# Reading a nanobody interface on CopY, mutation by mutation

The target was CopY, a bacterial transcriptional repressor: MKISRFALDSRGLARVLGELEARILEVVWTLGQATVKDVAAALGPEAHVKTVMTVMNRMVEKGVLHREARGRSFVYSAVLDRERFAQQVASRVLSGLLADFGKPTLAHFVQEIPPEQLAELERLIAERRRLQGGE

The starting binder was a nanobody (VHH): QVQLQESGGGLVQAGGSLRLSCAASGNTSFIVIHGWYRQAPGKEREFVAGISERITTYADSVKGRFTISRDNAKNTVYLQMNSLKPEDTAVYYCAAQELFGPTRYWGQGTQVTVSS

Co-folded model of the target and the binder:
Amino acid sequence: MKISRFALDSRGLARVLGELEARILEVVWTLGQATVKDVAAALGPEAHVKTVMTVMNRMVEKGVLHREARGRSFVYSAVLDRERFAQQVASRVLSGLLADFGKPTLAHFVQEIPPEQLAELERLIAERRRLQGGE
Amino acid sequence: QVQLQESGGGLVQAGGSLRLSCAASGNTSFIVIHGWYRQAPGKEREFVAGISERITTYADSVKGRFTISRDNAKNTVYLQMNSLKPEDTAVYYCAAQELFGPTRYWGQGTQVTVSS
Repeated sequence: MKISRFALDSRGLARVLGELEARILEVVWTLGQATVKDVAAALGPEAHVKTVMTVMNRMVEKGVLHREARGRSFVYSAVLDRERFAQQVASRVLSGLLADFGKPTLAHFVQEIPPEQLAELERLIAERRRLQGGE
Repeated sequence: QVQLQESGGGLVQAGGSLRLSCAASGNTSFIVIHGWYRQAPGKEREFVAGISERITTYADSVKGRFTISRDNAKNTVYLQMNSLKPEDTAVYYCAAQELFGPTRYWGQGTQVTVSS
């Protein structure tokens, strides 16, 4: 299973966010900065501005979006770009599995790695130790 | 399980400068936003400045006078406060937020007092 399939095309986003949250985040990444009205317009006529506003403010509380006051309204931006968001989600999922199941999870993961990827894993472990050890 | 420790507060005359530091320890890998908040006596805690990988933001009352910055190597966030005014007197709190995690981690606060 690849992290990218777990991820973070628009259908992948719906697996880690609510469906509307995923659509909103895609719009905000595309626009860069957006008001609630900008996002609602981009989502189309079925998107109610009040619902979009409620969800976007919830996304701010989750650390997914950031907002800044501009006059009487807010302008929203994504806290992470697409690549960094994918990396954070993947890291958090893996860390949670290791924390909850520990050694059995790691042992199983190693046993299921195809042989060609096992060499790459060994290389990555060695590289990490070299950078952290400084020797 | 992130711990935040502020330092650098103190007494300073109006017009002066002060630099606050916030050292983060514990598992900081999932922190996506750092920030500074302040609370004056009898008032609610208010946002001062925030920093993420892509974005810095400031409350209107401090724009142009305060600068937030981060030293990733030291796992430390700074608030440079210039042109201080008596109304900046408050306890200043460092905050950190994980993606999807708890709302915020908070430090214990550091007192800043600006005399006229």

Residues are numbered sequentially along each chain, without an antibody numbering scheme. All structures and effects described here were computed, and none was confirmed by experiment.

The site combined helices, strands and loops of CopY. The nanobody's CDR1 lay against target V79, L80 and the helix carrying Q88, S91, R92 and S95. CDR2 met target H66, A78, L80 and R84, while CDR3 reached target L17, E61, K62, V64, F85, V89 and R92.

Each mutant was made from, and compared with, the best design so far, called the reference. Mutations always refer to the binder.

## 1. S52T

S52 in CDR2 only grazed target V79. Replacing it with threonine left predicted binding essentially unchanged, and the starting design remained the reference.

T52 did pack against V79, presumably through its extra methyl group, but so small a contact apparently added little.

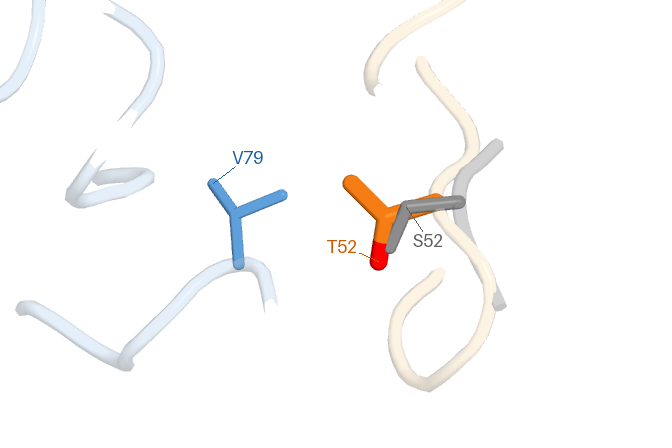
S52T beside target V79, with the old side chain in gray, the new one in orange and target residues in blue. These views use one predicted model apiece and draw its polar contacts as dashes; the description keeps to bonds found in a majority of the models.

## 2. S29T and L99P

S29 in CDR1 made a backbone hydrogen bond to target Q88. L99 in CDR3 packed against target V64 and F85, and its backbone bonded to target R92. The double mutant was a far poorer predicted binder and was dropped.

It could not be placed reliably on CopY. Proline restricts the backbone and lacks leucine's reach, making L99P a plausible culprit, although the two effects were not separated.

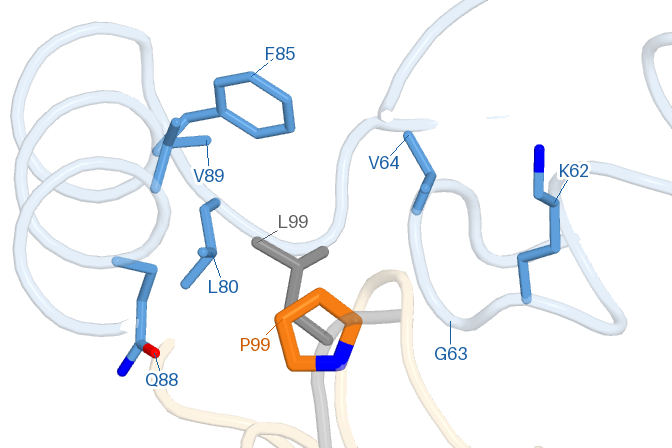
L99P with nearby target residues, including V64, L80, F85 and V89.

## 3. F30P and F100Y

F30 in CDR1 rested on target S91, R92 and S95. F100 in CDR3 sat among target L17, V64, F85 and V89, with a hydrogen bond between its backbone and that of target K62. Together, the mutations were predicted to impair binding severely, and neither was kept.

No dependable pose emerged. Proline may have distorted CDR1, or the tyrosine hydroxyl may have been unwelcome in nonpolar surroundings.

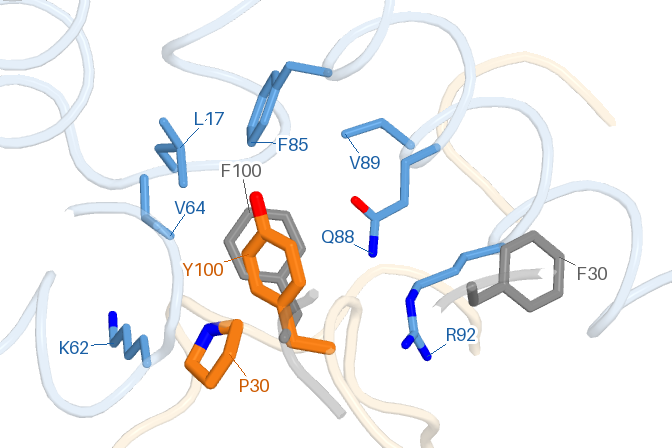
F100Y and F30P, shown with target residues including L17, V64, F85, V89 and R92.

## 4. L99K

This mutation put lysine in place of the leucine that packed against target V64 and F85. It was expected to hurt badly, so L99 stayed.

The mutant's position on CopY was uncertain. Lysine would bring a positive charge to a hydrophobic patch near target R92. Like the earlier proline mutant, it suggested that this position needed a nonpolar side chain with leucine's reach.

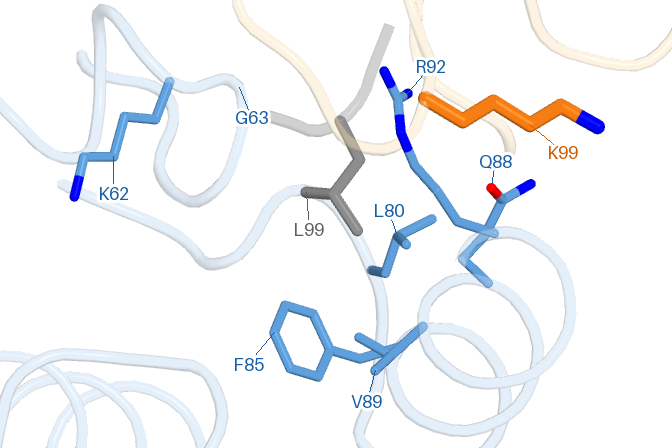
L99K overlaid on the reference pose, near target residues including L80, F85, V89 and R92.

## 5. S29F and H34M

Both positions lay in CDR1, where S29 bonded to target Q88 through its backbone and H34 had no consistent target contact. The mutant was predicted to bind about as well as the reference and was not adopted.

F29 preserved the backbone bond and packed against target S91, while M34 made no stable contact. Binder F30 lost its packing on target S95, so gain and loss may have cancelled.

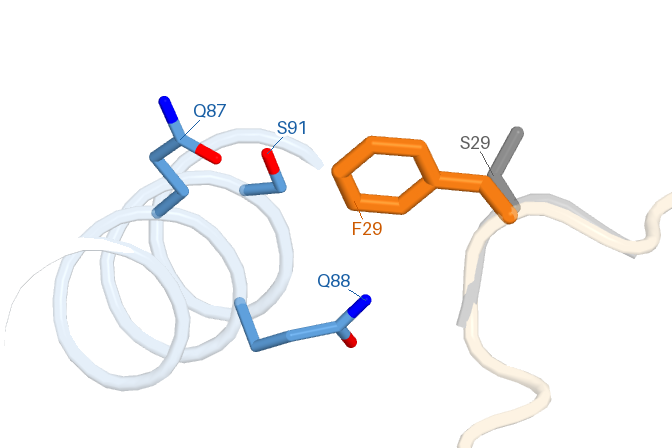
S29F beside target Q87, Q88 and S91.

## 6. V32H and T57H

V32 in CDR1 packed against target V79, L80 and Q88. T57 in CDR2 both packed against and hydrogen-bonded to target H66. With histidine at both positions, the nanobody was predicted to bind far worse, and the reference stood.

The modelled complex was too uncertain to read. A larger, polar ring may have fitted poorly against V79 and L80, but disruption at H66 could equally have contributed.

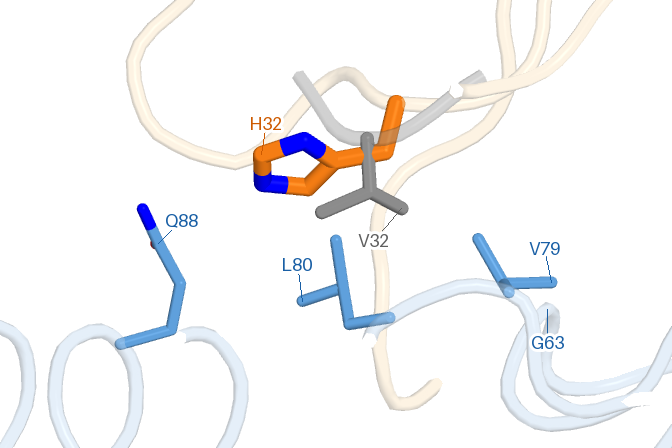
V32H among target G63, V79, L80 and Q88.

## 7. E98T

E98 in CDR3 formed a salt bridge with target R92. Threonine here made a much poorer predicted binder, and glutamate was retained.

No reliable binding arrangement was found. Threonine is short and neutral, so it could not replace the charge pair. Because this was a single mutation, it pointed to E98 as an important anchor, probably through that salt bridge.

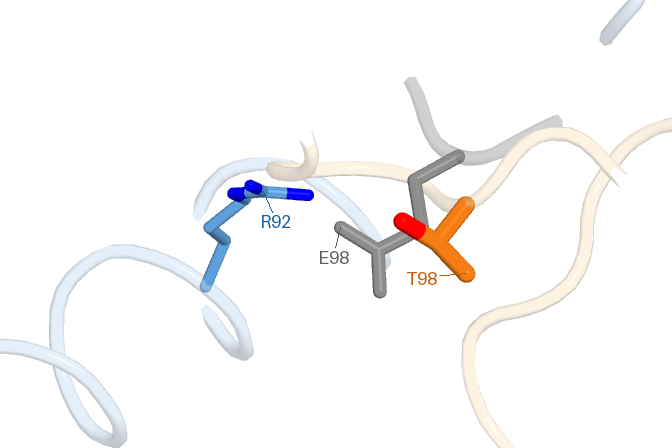
E98T overlaid on the reference pose, beside target R92.

## 8. S29F and P102E

The substitution at S29, whose backbone bonded to target Q88, was now paired with one at P102, a CDR3 residue without a lasting target contact. The pair was predicted to improve binding, and this mutant became the reference.

As in mutant 5, F29 kept the bond and gained target S91, while binder F30 lost target S95. E102 made no consistent contact, so the contacts did not explain the different outcome. Loop flexibility or charge might have mattered, but neither mutation was tested alone.

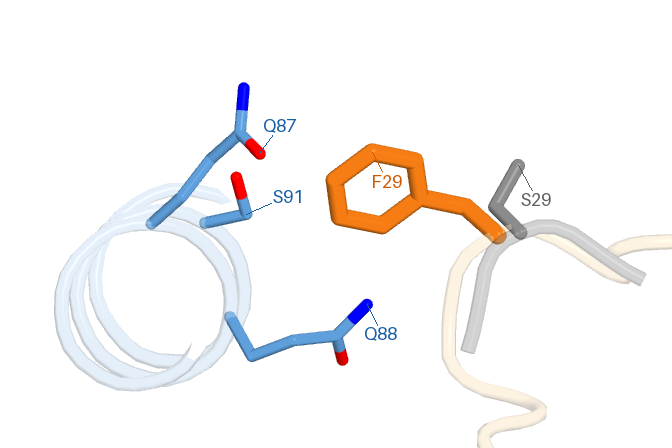
S29F against the target helix bearing Q87, Q88 and S91.

## 9. I55F

I55 in CDR2 packed against target H66. Phenylalanine gave a better predicted binder and was carried forward in the new reference.

F55 kept H66 and also reached target S77, although binder V32 lost its packing on target Q88. The longer side chain probably helped by spanning more of the target's strand surface.

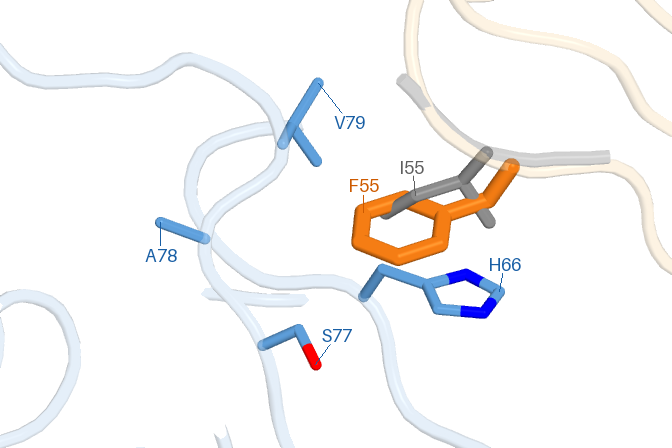
I55F near target H66, S77, A78 and V79.

## 10. G101E

G101 in CDR3 merely brushed target E61 and K62. Introducing glutamate was expected to help, and the reference was updated to include it.

E101 formed a salt bridge with target R92, already the partner of binder E98, and binder E102 now packed against target E61. An arginine can engage more than one carboxylate, so the added charge pair was a likely source of the gain.

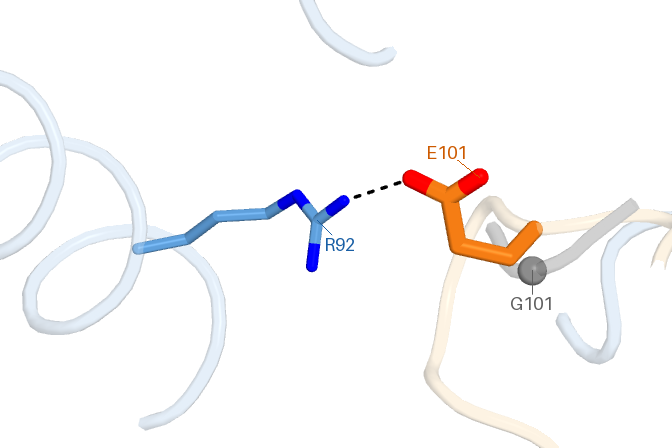
G101E beside target R92.

## 11. F29D and Q97L

In the reference, F29 packed against target Q88 and S91 and kept its backbone bond to Q88. Q97 in CDR3 hydrogen-bonded to the backbone of target E61. This mutant was predicted to bind much worse and was set aside.

D29 retained the backbone bond but lost the packing. L97, whose side chain cannot form hydrogen bonds, only skimmed target V60 through G63, and binder E102 lost its contact with E61. Losses in either loop could have been responsible.

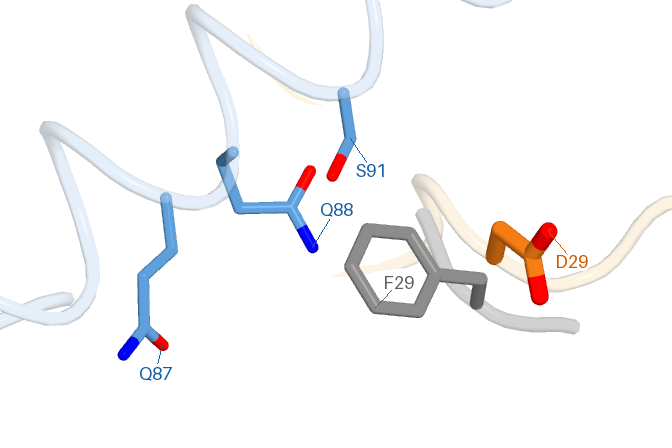
F29D beside target Q87, Q88 and S91.

## 12. F30Y and R54S

F30 lay once more against target S91, R92 and S95. R54 in CDR2 bonded to the backbone of target A78 and packed against target L80. The pair was expected to make little difference, and the reference was kept.

Y30 hydrogen-bonded to S91 and S95 while packing against S91 and R92. S54 bonded to the target backbone at A78 and V79 but gave up L80, and binder F55 traded target S77 for V79. New hydrogen bonds must displace water, which may explain why they brought no net gain.

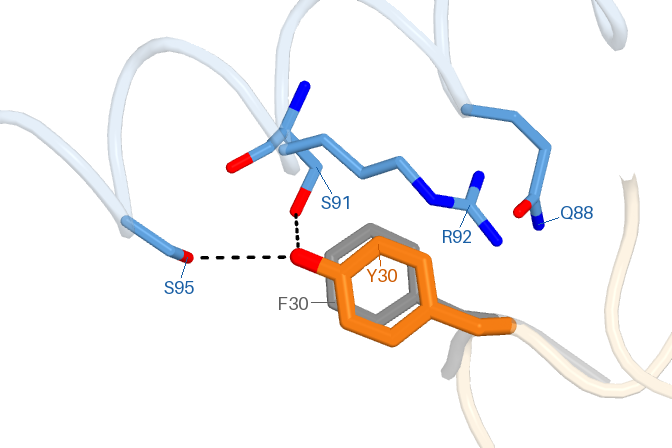
F30Y with target Q88, S91, R92 and S95.

## 13. F30L

Here leucine alone replaced the ring that rested on target S91, R92 and S95. Predicted binding hardly moved, so F30 stayed.

L30 packed against S91 and R92 and made a backbone bond to target Q88. Binder V32 shifted from target V79 and L80 to Q88, and binder F29 lost its packing on Q88. CDR1 seemed able to rearrange around a nonaromatic side chain at little cost.

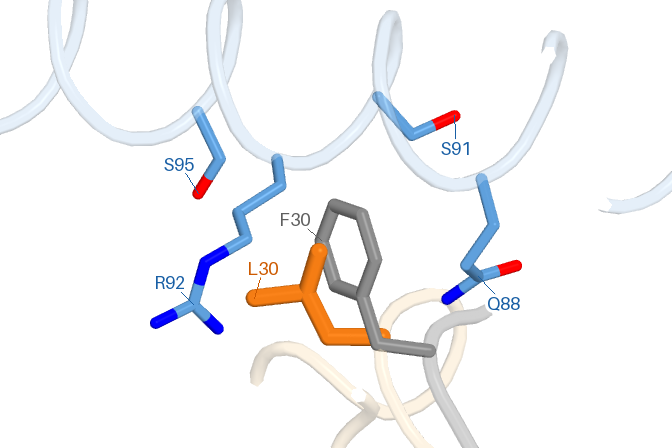
F30L with target Q88, S91, R92 and S95.

## 14. S52I and T57Q

In CDR2, S52 made glancing contact with target V79, and T57 packed against target H66. Changing both was predicted to impair binding sharply, and the mutant was discarded.

It yielded no trustworthy pose. Both replacements were larger and may have crowded the interface. Threonine had been tolerated at 52, but that did not establish room for isoleucine, so the cause remained unresolved.

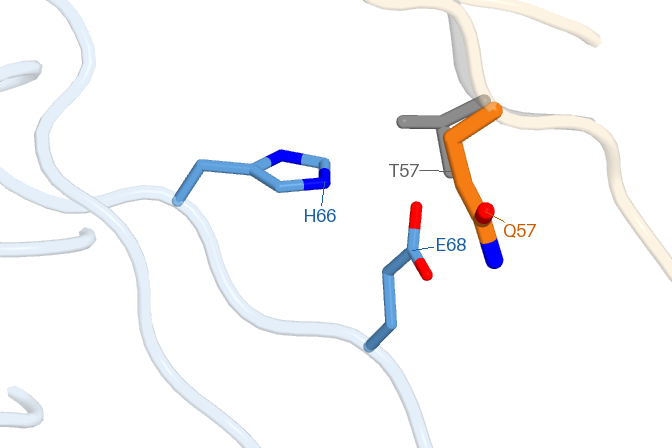
T57Q overlaid on the reference pose, near target H66 and E68.

## 15. F55Q

F55 packed against target H66 and S77. The glutamine mutant was a comparable predicted binder and did not displace the reference.

Q55 still packed against H66, and it hydrogen-bonded to S77 and the backbone of target A78. Both phenylalanine and glutamine reached S77, unlike the original isoleucine, suggesting that reach mattered more than aromatic character.

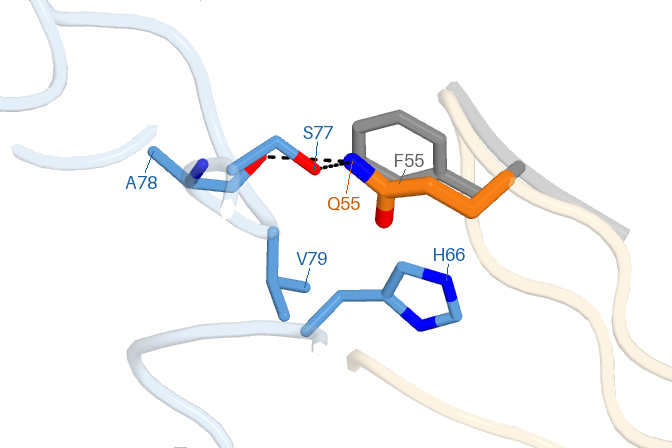
F55Q near target H66, S77, A78 and V79.

## What the predictions favored on CopY

The best design was mutant 10, carrying S29F, I55F, G101E and P102E. It had a confidently modelled interface and was predicted to bind far better than the starting nanobody.

Its sequence was: QVQLQESGGGLVQAGGSLRLSCAASGNTFFIVIHGWYRQAPGKEREFVAGISERFTTYADSVKGRFTISRDNAKNTVYLQMNSLKPEDTAVYYCAAQELFEETRYWGQGTQVTVSS

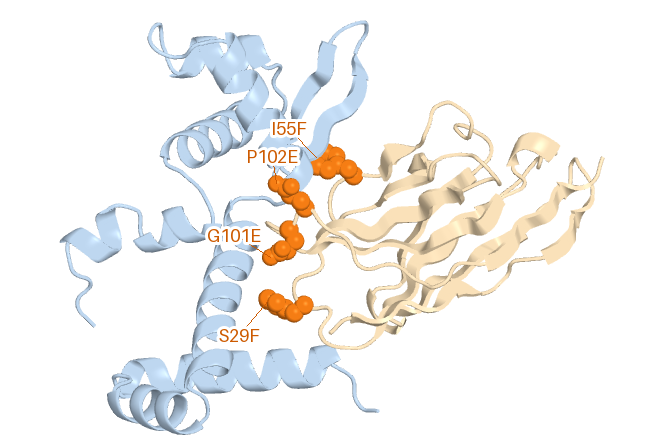
The final complex, with CopY in pale blue, the nanobody in pale orange and side chains that differ from the start as orange spheres.

The clearest preferences lay in CDR3. The predictions favored hydrophobic side chains, L99 and F100, against the patch formed by target L17, V64, F85 and V89, flanked by acidic E98 and E101 paired with target R92. Lysine at binder position 99 and threonine at 98 were each very costly on their own.

In CDR2, they favored a side chain at 55 long enough to span target H66 and S77, whether aromatic or polar. In CDR1, F29 and F30 covered the target helix around Q88 to S95, with leucine also acceptable at 30 and tyrosine tolerated there alongside R54S. F29 and E102 were favored only as a pair. Binder E53 kept its salt bridge to target R84, but was never varied.

Other warnings came from double mutants and were less specific. They argued for caution with proline at binder positions 30 or 99, tyrosine at 100, larger residues at 32 or 57, isoleucine at 52, aspartate at 29 and loss of the hydrogen bond from Q97. Above all, the predictions favored keeping CDR3's nonpolar contacts free of charge and placing its acidic side chains within reach of target R92.